The target is a phage tail protein from a Chloroflexota bacterium, and the binder is a nanobody, a single antibody domain that reaches its target mainly through three loops, CDR1, CDR2 and CDR3.

Target sequence: MAFVDGNGSRFRIADVNGVARDLSAFITEVRGLPGARSLYEVTALGDSGARFNPSVDAVEFTLRGIYDDTTSAGVDVVLGALRYHTSPVVFEYAPSGFAASKPRYTGECWVRSYELASRAGGPVSWQATLQVEGVTTRIVGT
Starting nanobody: QVQLQESGGGLVQAGGSLRLSCAASGSISSNNNMGWYRQAPGKQREFVAISTGRRAMYAGSVKGRFTISRDNAKNTVYLQMNSLEPEDTAVYYCNVGQDRRDYWGQGTQVTVSA

Co-folded model of the target and the binder:
Amino acid sequence: MAFVDGNGSRFRIADVNGVARDLSAFITEVRGLPGARSLYEVTALGDSGARFNPSVDAVEFTLRGIYDDTTSAGVDVVLGALRYHTSPVVFEYAPSGFAASKPRYTGECWVRSYELASRAGGPVSWQATLQVEGVTTRIVGT
Amino acid sequence: QVQLQESGGGLVQAGGSLRLSCAASGSISSNNNMGWYRQAPGKQREFVAISTGRRAMYAGSVKGRFTISRDNAKNTVYLQMNSLEPEDTAVYYCNVGQDRRDYWGQGTQVTVSA
């Protein structure tokens, strides 16, 4: 059984075959979307503090979840395979779910890492780090 | 402001094919997503496919049968629907997302008879 807050956020991602996989049931935390602006320093000698100009965005975000032994193949299969995938894949993050008139964010990403952690006396957990490629587009969903 | 015009819907027998088109006009950003959604009577609107221009993502129920494609020069998105089943019967809506807004077409009816 998935660990899902019924009022919570939704996250789906294309697997290596381009099929949308809704991982929300396995996710307890999404951090870093839609992301932060990237800046580079242009501070000159004689400036009294740091000065910056904008550059291209380099958004990275994190998914965390609890491993469910009745449904484990879904996340493991999807994110594990994507770690070795040779192109970015489409993702969607819906902070308020996919309901009509609610926003969602769509973009392309790479799975940079997928890690499991086991601890005595608690559930197995996982964490994935994903790198956005290009821009994230806000869409008001179904 | 963006306006969307869908076409290509109709009645088709199971196993048949249809190609939907959606032309976008108005202030089209170079960074946009185009997609297709559908709504059967008495059901909630559901995701079918989305394209970022380079990549696509499909609902599992249509993968392998439907193909989304785009002609960026014409700001037009297509949905090639093959091996249609009666369960594909729905109003199909085009969606364009850009610049923190989205836009929806009026919908086109697809009816698949047994």

Residues are numbered straight along each chain, not by an antibody scheme. Structures and outcomes alike are computed, by comparing how well a model expects each interface to hold; nothing here was measured.

The site is mostly β-strand with a few loops at its edge. Target Ile13, Ala14, Ala20 and Val90 form a greasy patch, where the binder's Met57 sits. Target Glu108 and Glu133 supply negative charge, facing Arg54 and Arg55 in CDR2. Target Thr106 and Thr137 lie near CDR1, while Arg138, Ile139 and Val140 run beneath CDR3. Each step below changes the best design so far.

### Step 1: position 102

Does aspartate 102 to serine give the target a stronger partner than the starting design? This CDR3 residue packs against target Ile139 and Val140, and its side chain hydrogen-bonds to the backbone of Val140.

Yes, a stronger partner is predicted, and the serine is carried forward. Ser102 keeps all of those contacts. Perhaps a small, neutral side chain simply suits this spot better than a charged one.

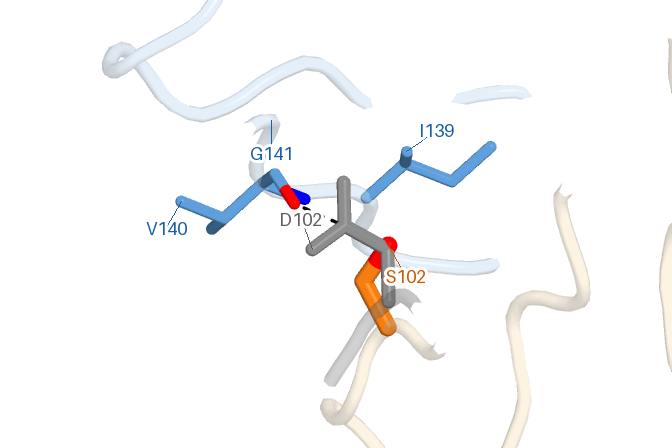
Aspartate 102 (gray) to serine (orange), beside the target's Ile139, Val140 and Gly141 (blue). In every panel, a dashed line is a polar contact in that particular model; a bond that most other predictions lack is treated as absent in the text.

### Step 2: positions 31, 58 and 97

Do asparagine 31 to aspartate, tyrosine 58 to arginine and glycine 97 to leucine, made together, tend to improve or spoil binding? Asn31 packs on target Val135, Tyr58 pairs backbone to backbone with Gly18 and Ala20, and Gly97 only grazes Thr137 and Ile139.

The trio is predicted to spoil it, by a large margin, so the best design is unchanged. The model no longer places the binder with confidence, so no new contacts can be read. Bulk at 97 or charge at 58 may be at fault, but nothing separates the three.

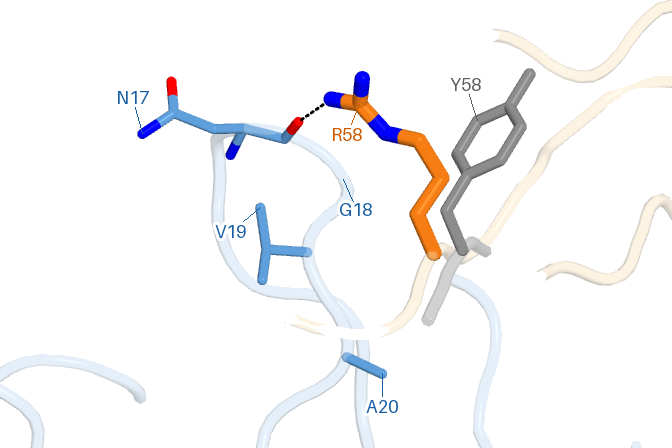
Tyrosine 58 to arginine, near the target's Asn17, Gly18, Val19 and Ala20.

### Step 3: positions 55 and 102

With arginine 55 to phenylalanine and serine 102 back to aspartate, is the variant a tighter or looser binder than the best so far? The side chain of Arg55 hydrogen-bonds to the backbone of target Pro88 and packs on Pro88 and Glu108. Ser102 has the contacts described in step 1.

Neither: predicted affinity is about the same, and the best design stands. Phe55 packs on Ser87, Pro88 and Glu108 but loses the hydrogen bond. Asp102 gains a salt bridge with target Arg104, while Asn33 drops its hydrogen bond to Thr137. These gains and losses may roughly cancel.

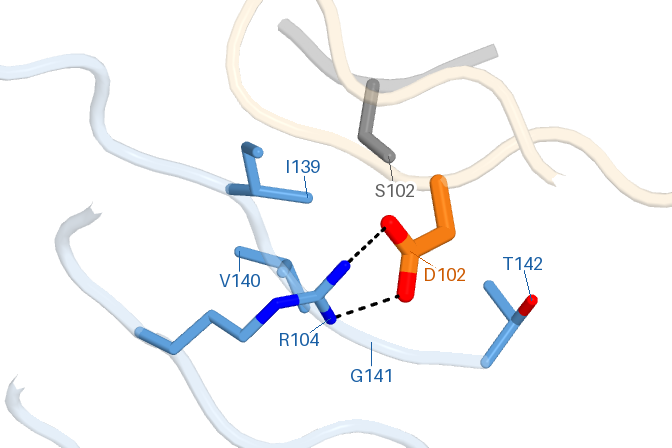
Serine 102 to aspartate, near the target's Arg104, Ile139, Val140, Gly141 and Thr142.

### Step 4: positions 50, 54 and 55

Consider isoleucine 50 to glycine, arginine 54 to tyrosine and arginine 55 to phenylalanine. Do they raise, lower or preserve binding? Ile50 packs on target Thr106, Arg54 lies loosely by Glu108 and Glu133, and Arg55 holds Pro88 and Glu108.

They lower it greatly, by prediction, and are not kept. The expected binding mode becomes too uncertain to give contacts. The set removes a greasy anchor and two positive charges facing an acidic area, a plausible but unisolated cause.

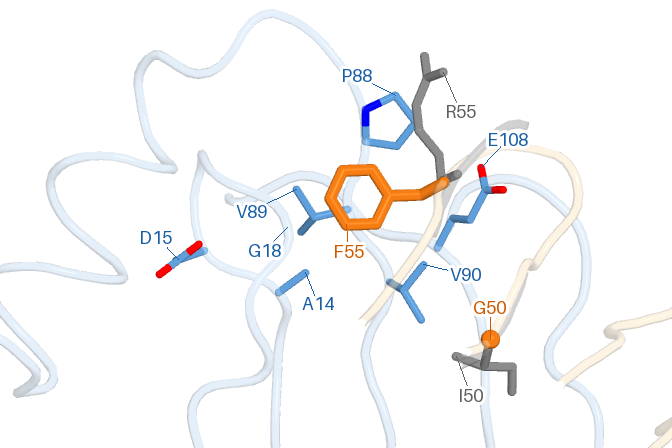
Arginine 55 to phenylalanine and isoleucine 50 to glycine, laid onto the earlier design's pose near the target's Pro88, Val90 and Glu108.

### Step 5: position 56

Is binding impaired by alanine 56 to tyrosine? Ala56 sits at the edge of CDR2, only brushing target Ala14, Gly18 and Val90.

No, it is predicted to be preserved, with no gain to carry forward. Tyr56 still makes only light contact, with Gly18 and Val90, and Arg55 loses its hydrogen bond to Pro88. The larger ring probably finds little surface to cover.

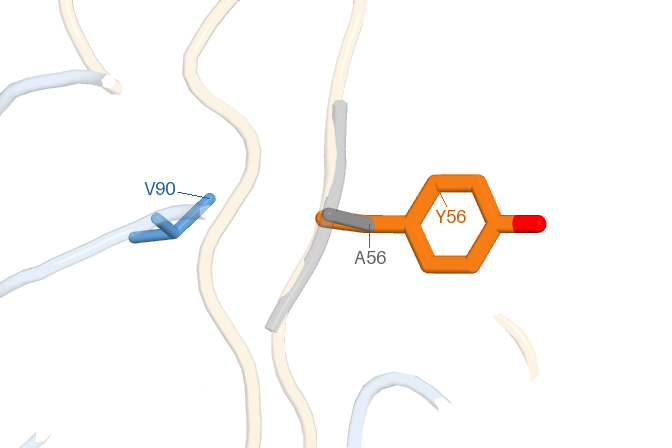
Alanine 56 to tyrosine, beside the target's Val90.

### Step 6: position 54

Does the binder hold the target less or more avidly with arginine 54 changed to lysine? In the best design so far, Arg54 has only loose contact with target Glu108 and Glu133.

About equally avidly, the model predicts, so arginine stays. Lys54 lies loosely by Glu108, and Asn33 loses its hydrogen bond to Thr137. Both side chains are positive, which likely explains why the swap matters so little.

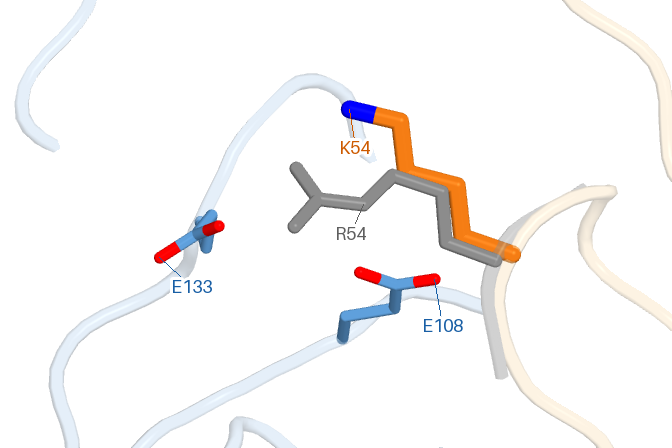
Arginine 54 to lysine, facing the target's Glu108 and Glu133.

### Step 7: position 56 again

Would alanine 56 to tryptophan make a stronger partner? The alanine is the same lightly touching residue as in step 5.

No, an equivalent one is predicted, and alanine remains. Trp56 brushes the same three target residues, Ala14, Gly18 and Val90. As with tyrosine, added aromatic bulk seems to gain no real foothold.

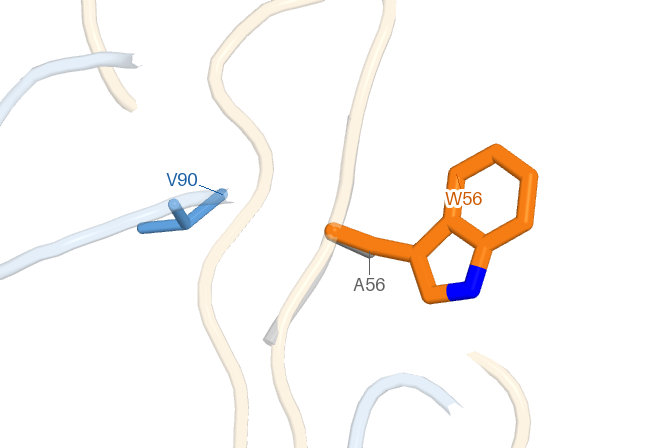
Alanine 56 to tryptophan, beside the target's Val90.

### Step 8: positions 55, 100 and 102

Do arginine 55 to lysine, arginine 100 to glycine and serine 102 to aspartate together improve or spoil binding? Arg55 grips target Pro88 and Glu108, Arg100 barely meets Arg138, and Ser102 rests on Ile139 and Val140.

They tend to spoil it, in a plain predicted loss, and are set aside. Lys55 hydrogen-bonds to Ser87, Gly100 pairs with the backbone of Arg138 and Val140, and Asp102 again bridges to Arg104. Yet Asn33 loses its bond to Thr137, and Tyr37 and Trp104 lose packing. Those losses may outweigh the gains.

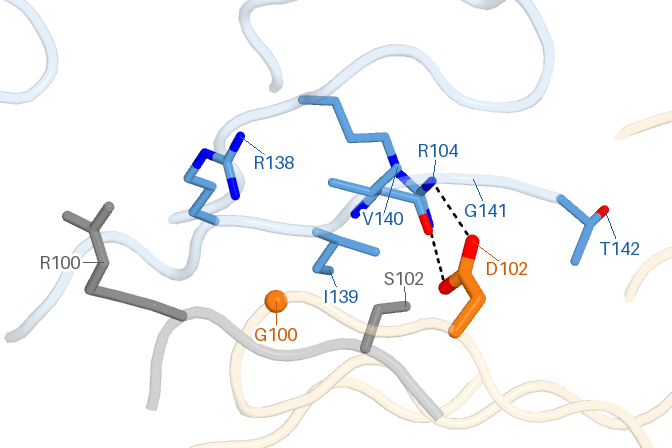
Serine 102 to aspartate and arginine 100 to glycine, near the target's Arg104, Arg138, Ile139 and Val140.

### Step 9: positions 33, 52 and 55

Is the binder tighter or looser with asparagine 33 to leucine, threonine 52 to glycine and arginine 55 to serine? Asn33 hydrogen-bonds to target Thr137, Thr52 bonds to and packs on Glu108, and Arg55 holds Pro88 and Glu108.

Tighter, with a large predicted gain, and all three are carried forward. Leu33 packs on Thr106 and Gly107. Ser55 bonds to the backbone of Pro88 and, through both backbone and side chain, to Glu108. Gly53 also bonds to Glu108 through its backbone, and Ile50 now packs on Val90. Smaller residues at 52 and 55 may let CDR2 sit closer, though the three effects cannot be separated.

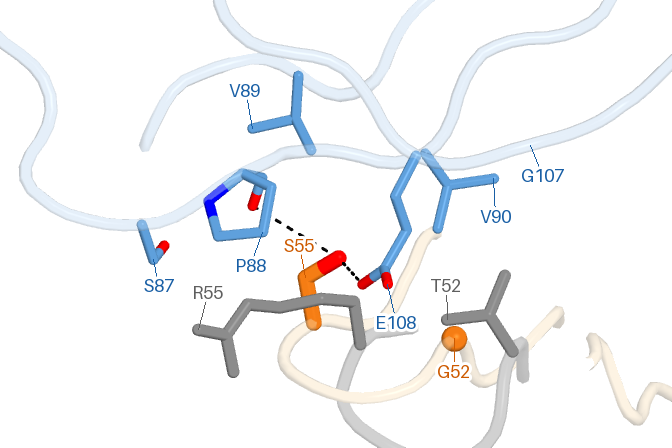
Arginine 55 to serine and threonine 52 to glycine, near the target's Pro88, Val90 and Glu108.

### Step 10: position 101

Consider arginine 101 to histidine. Does it raise, lower or preserve binding? Arg101 has only slight contact with target Thr137 and Arg138.

It preserves it, by prediction, and the arginine stays. His101 touches the same two residues just as lightly, while neighboring Asp99 gains a backbone hydrogen bond to Thr137. A side chain this peripheral probably has little influence.

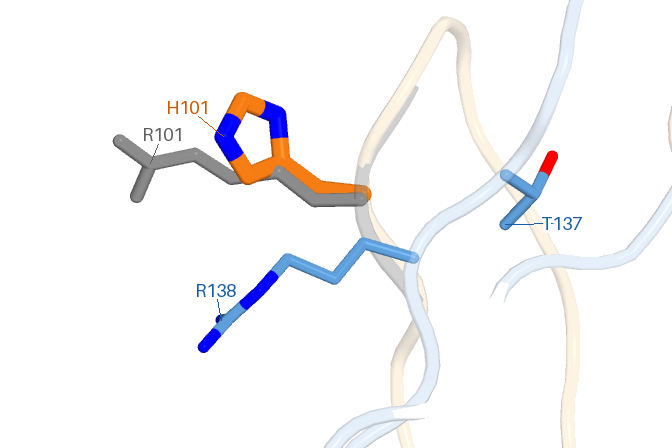
Arginine 101 to histidine, beside the target's Thr137 and Arg138.

### Step 11: positions 52, 53 and 58

Is binding impaired by glycine 52 to glutamate, glycine 53 to asparagine and tyrosine 58 to phenylalanine? Gly52 lies close to target Val90 and Glu108, Gly53 bonds to Glu108 through its backbone, and Tyr58 pairs with the backbone of Gly18 and Ala20.

Yes, severely, according to the prediction, and none is kept. The modelled complex loses its well-defined arrangement. A negative Glu52 close to the target's negative Glu108 is a likely source of repulsion, though the other two changes could contribute.

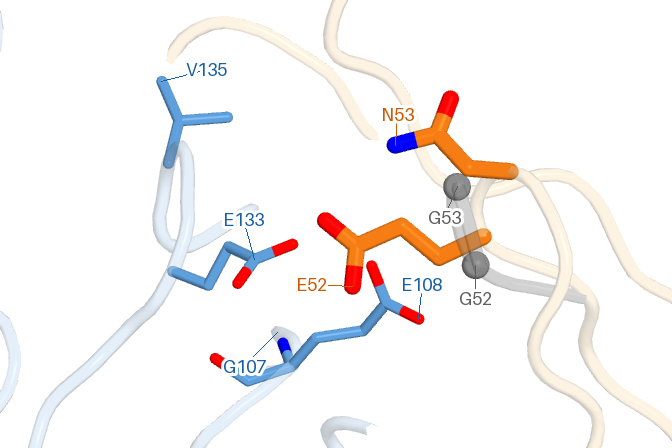
Glycine 52 to glutamate and glycine 53 to asparagine, laid onto the earlier design's pose near the target's Glu108 and Glu133.

### Step 12: positions 54 and 95

Do arginine 54 to phenylalanine and asparagine 95 to tyrosine make the binder less or more avid? Since step 9, Arg54 packs on target Pro88, bonds to Glu108 through its backbone and forms a salt bridge with Glu133. Asn95 packs on Ile139.

Far less avid, the model predicts, so both originals remain. No dependable contacts emerge for the pair. Phenylalanine cannot replace arginine's charge opposite Glu133, but the bulkier Tyr95 may matter as much.

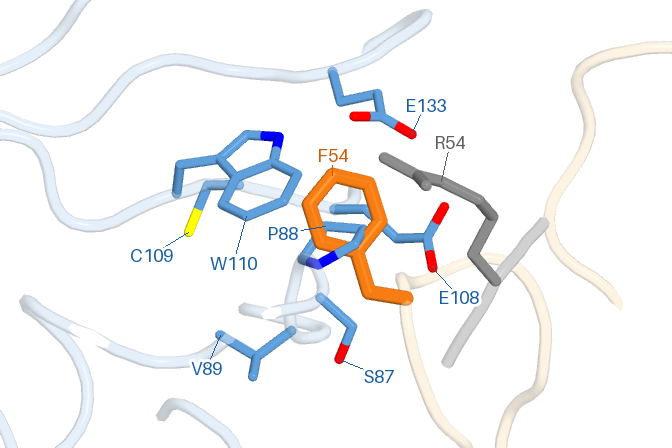
Arginine 54 to phenylalanine, laid onto the earlier design's pose near the target's Pro88, Glu108 and Glu133.

### Step 13: positions 52, 57 and 97

Could glycine 52 to histidine, methionine 57 to tyrosine and glycine 97 to glutamine give a stronger partner? Gly52 lies by target Val90 and Glu108, Met57 fills the patch of Ile13, Ala14, Ala20 and Val90, and Gly97 skims Thr137.

No, a far weaker one is predicted, and the best design is unchanged. Again the model cannot settle how the two proteins meet. All three side chains grow or become more polar in close quarters, which may be the problem, but no single change can be blamed.

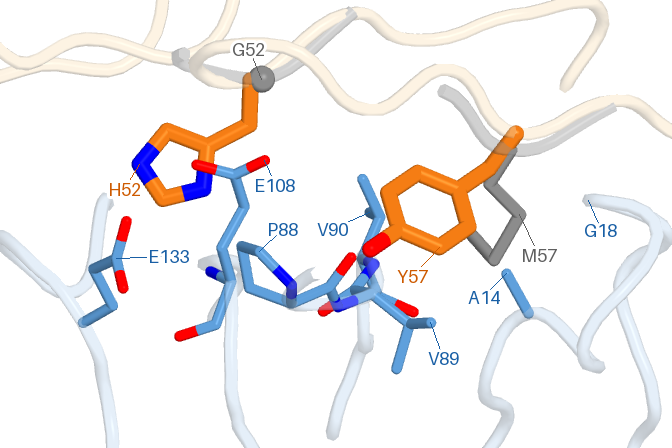
Methionine 57 to tyrosine and glycine 52 to histidine, laid onto the earlier design's pose near the target's Ala14, Val90 and Glu108.

### Step 14: positions 54, 56 and 97

Do arginine 54 to leucine, alanine 56 to glycine and glycine 97 to serine improve or spoil binding? Arg54 holds target Pro88, Glu108 and Glu133, while Ala56 and Gly97 make only faint contact.

They spoil it, with a large predicted loss, and are dropped. Leu54 still packs on Pro88 and Glu133 and keeps its backbone bond to Glu108, but the salt bridge is gone. Ser97 packs on Ile139, the whole binder shifts, and Arg100 loses its salt bridge with Asp57. Losing charge at 54 is one likely contributor.

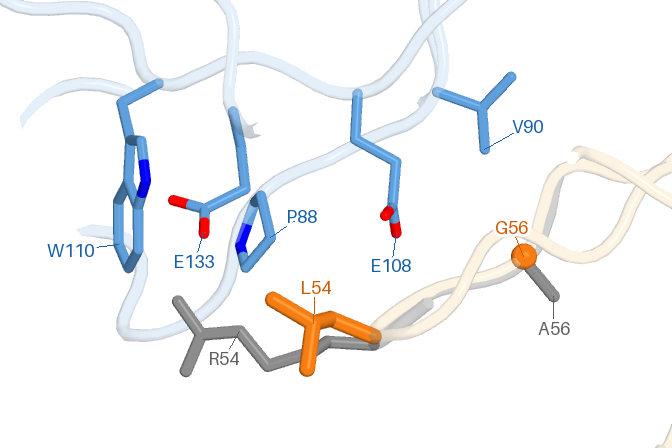
Arginine 54 to leucine and alanine 56 to glycine, near the target's Pro88, Val90, Glu108 and Glu133.

### Step 15: positions 53 and 54

Is the binder tighter or looser with glycine 53 to serine and arginine 54 to lysine? Gly53 makes a backbone bond to target Glu108, and Arg54 has the contacts given in step 12.

Neither; predicted affinity about matches the best design so far, which stands. Ser53 adds a side-chain bond to Glu108, and Lys54 reproduces every contact of the arginine, including the salt bridge with Glu133. Keeping the positive charge probably keeps the balance.

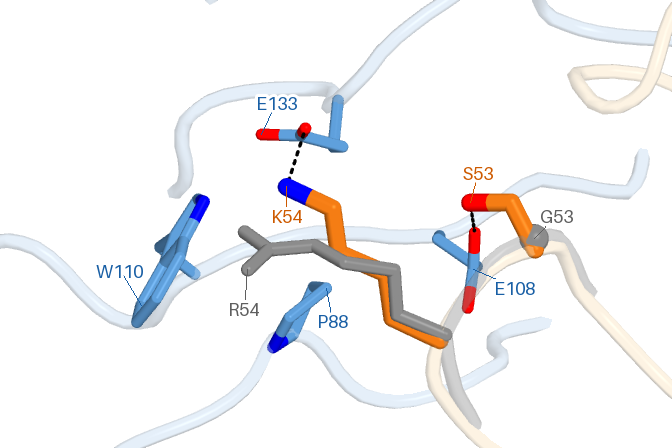
Arginine 54 to lysine and glycine 53 to serine, near the target's Pro88, Glu108 and Glu133.

### Step 16: positions 31 and 53

Consider asparagine 31 to isoleucine with glycine 53 to arginine. Do they raise, lower or preserve binding? Asn31 now has no steady contact with the target, and Gly53 has its backbone bond to Glu108.

They raise it, in a plain predicted gain, and both are carried forward. Ile31 still finds no steady partner, and Arg53 makes the same backbone bond as glycine did. The new contacts lie nearby: Asn32 and Asp99 bond to Thr137, and Leu33 packs on it. The substituted residues' own contacts therefore do not explain the gain.

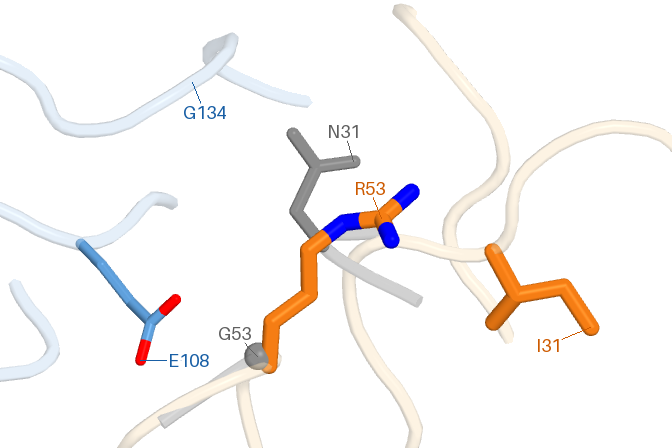
Glycine 53 to arginine and asparagine 31 to isoleucine, near the target's Glu108 and Gly134.

### Step 17: positions 32 and 97

Is binding impaired by asparagine 32 to tyrosine and glycine 97 to arginine? Asn32 hydrogen-bonds to target Thr137, and Gly97 barely reaches that same residue.

Yes, badly, by prediction, and neither is kept. Tyr32 packs on Gly107 and Val135 and bonds to the backbone of Glu108, Glu133 and Val135; Arg97 bonds to Thr106 and packs on Thr137 and Ile139. Leu33, Ser55 and Asp99 each lose a contact. With so many contacts gained, the list does not explain the size of the loss.

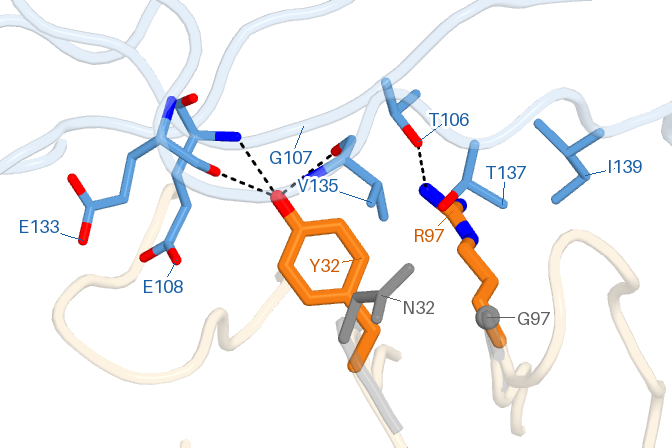
Asparagine 32 to tyrosine and glycine 97 to arginine, near the target's Thr106, Glu108, Val135 and Thr137.

### The best design and what the target wants

The overall best is the design from step 16, predicted to be far better than the start. It carries Ile31, Leu33, Gly52, Arg53, Ser55 and Ser102.

Final nanobody: QVQLQESGGGLVQAGGSLRLSCAASGSISSINLMGWYRQAPGKQREFVAISGRRSAMYAGSVKGRFTISRDNAKNTVYLQMNSLEPEDTAVYYCNVGQDRRSYWGQGTQVTVSA

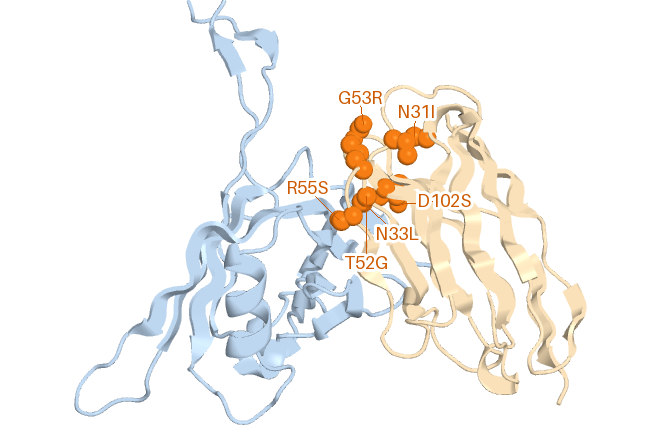
The whole final complex, target in pale blue and binder in pale orange, with side chains that differ from the start as orange spheres.

The predictions favor a CDR2 that fits closely and carries positive charge toward the acidic edge. At 54, lysine matches arginine, and every variant without that charge fares far worse, though always alongside other changes. Small residues at 52 and 55 belong to the largest gain; glutamate or histidine at 52 appears only in failing sets. Position 53 accepts serine, and arginine there is part of an improvement.

Met57 suits the greasy patch around target Ile13, Ala14, Ala20 and Val90, and Ile50 packs on Val90. Keeping both is sensible, though their replacements were never tried alone. The same caution covers Tyr58, whose listed contacts are all through its backbone.

Near target Thr106 and Thr137, the predictions favor a greasy Leu33 beside a polar Asn32. In CDR3, a small Ser102 beats aspartate in the one direct comparison, and Asn95 is best left alone. Glycine 97 deserves particular care: leucine, glutamine, serine and arginine all appear in sets that fare far worse, though none was isolated. Positions 56 and 101 offer little, since single substitutions there change almost nothing.

The broadest lesson is to value fit over contact count: a new bond or a larger side chain helps only if the rest of the interface stays in place.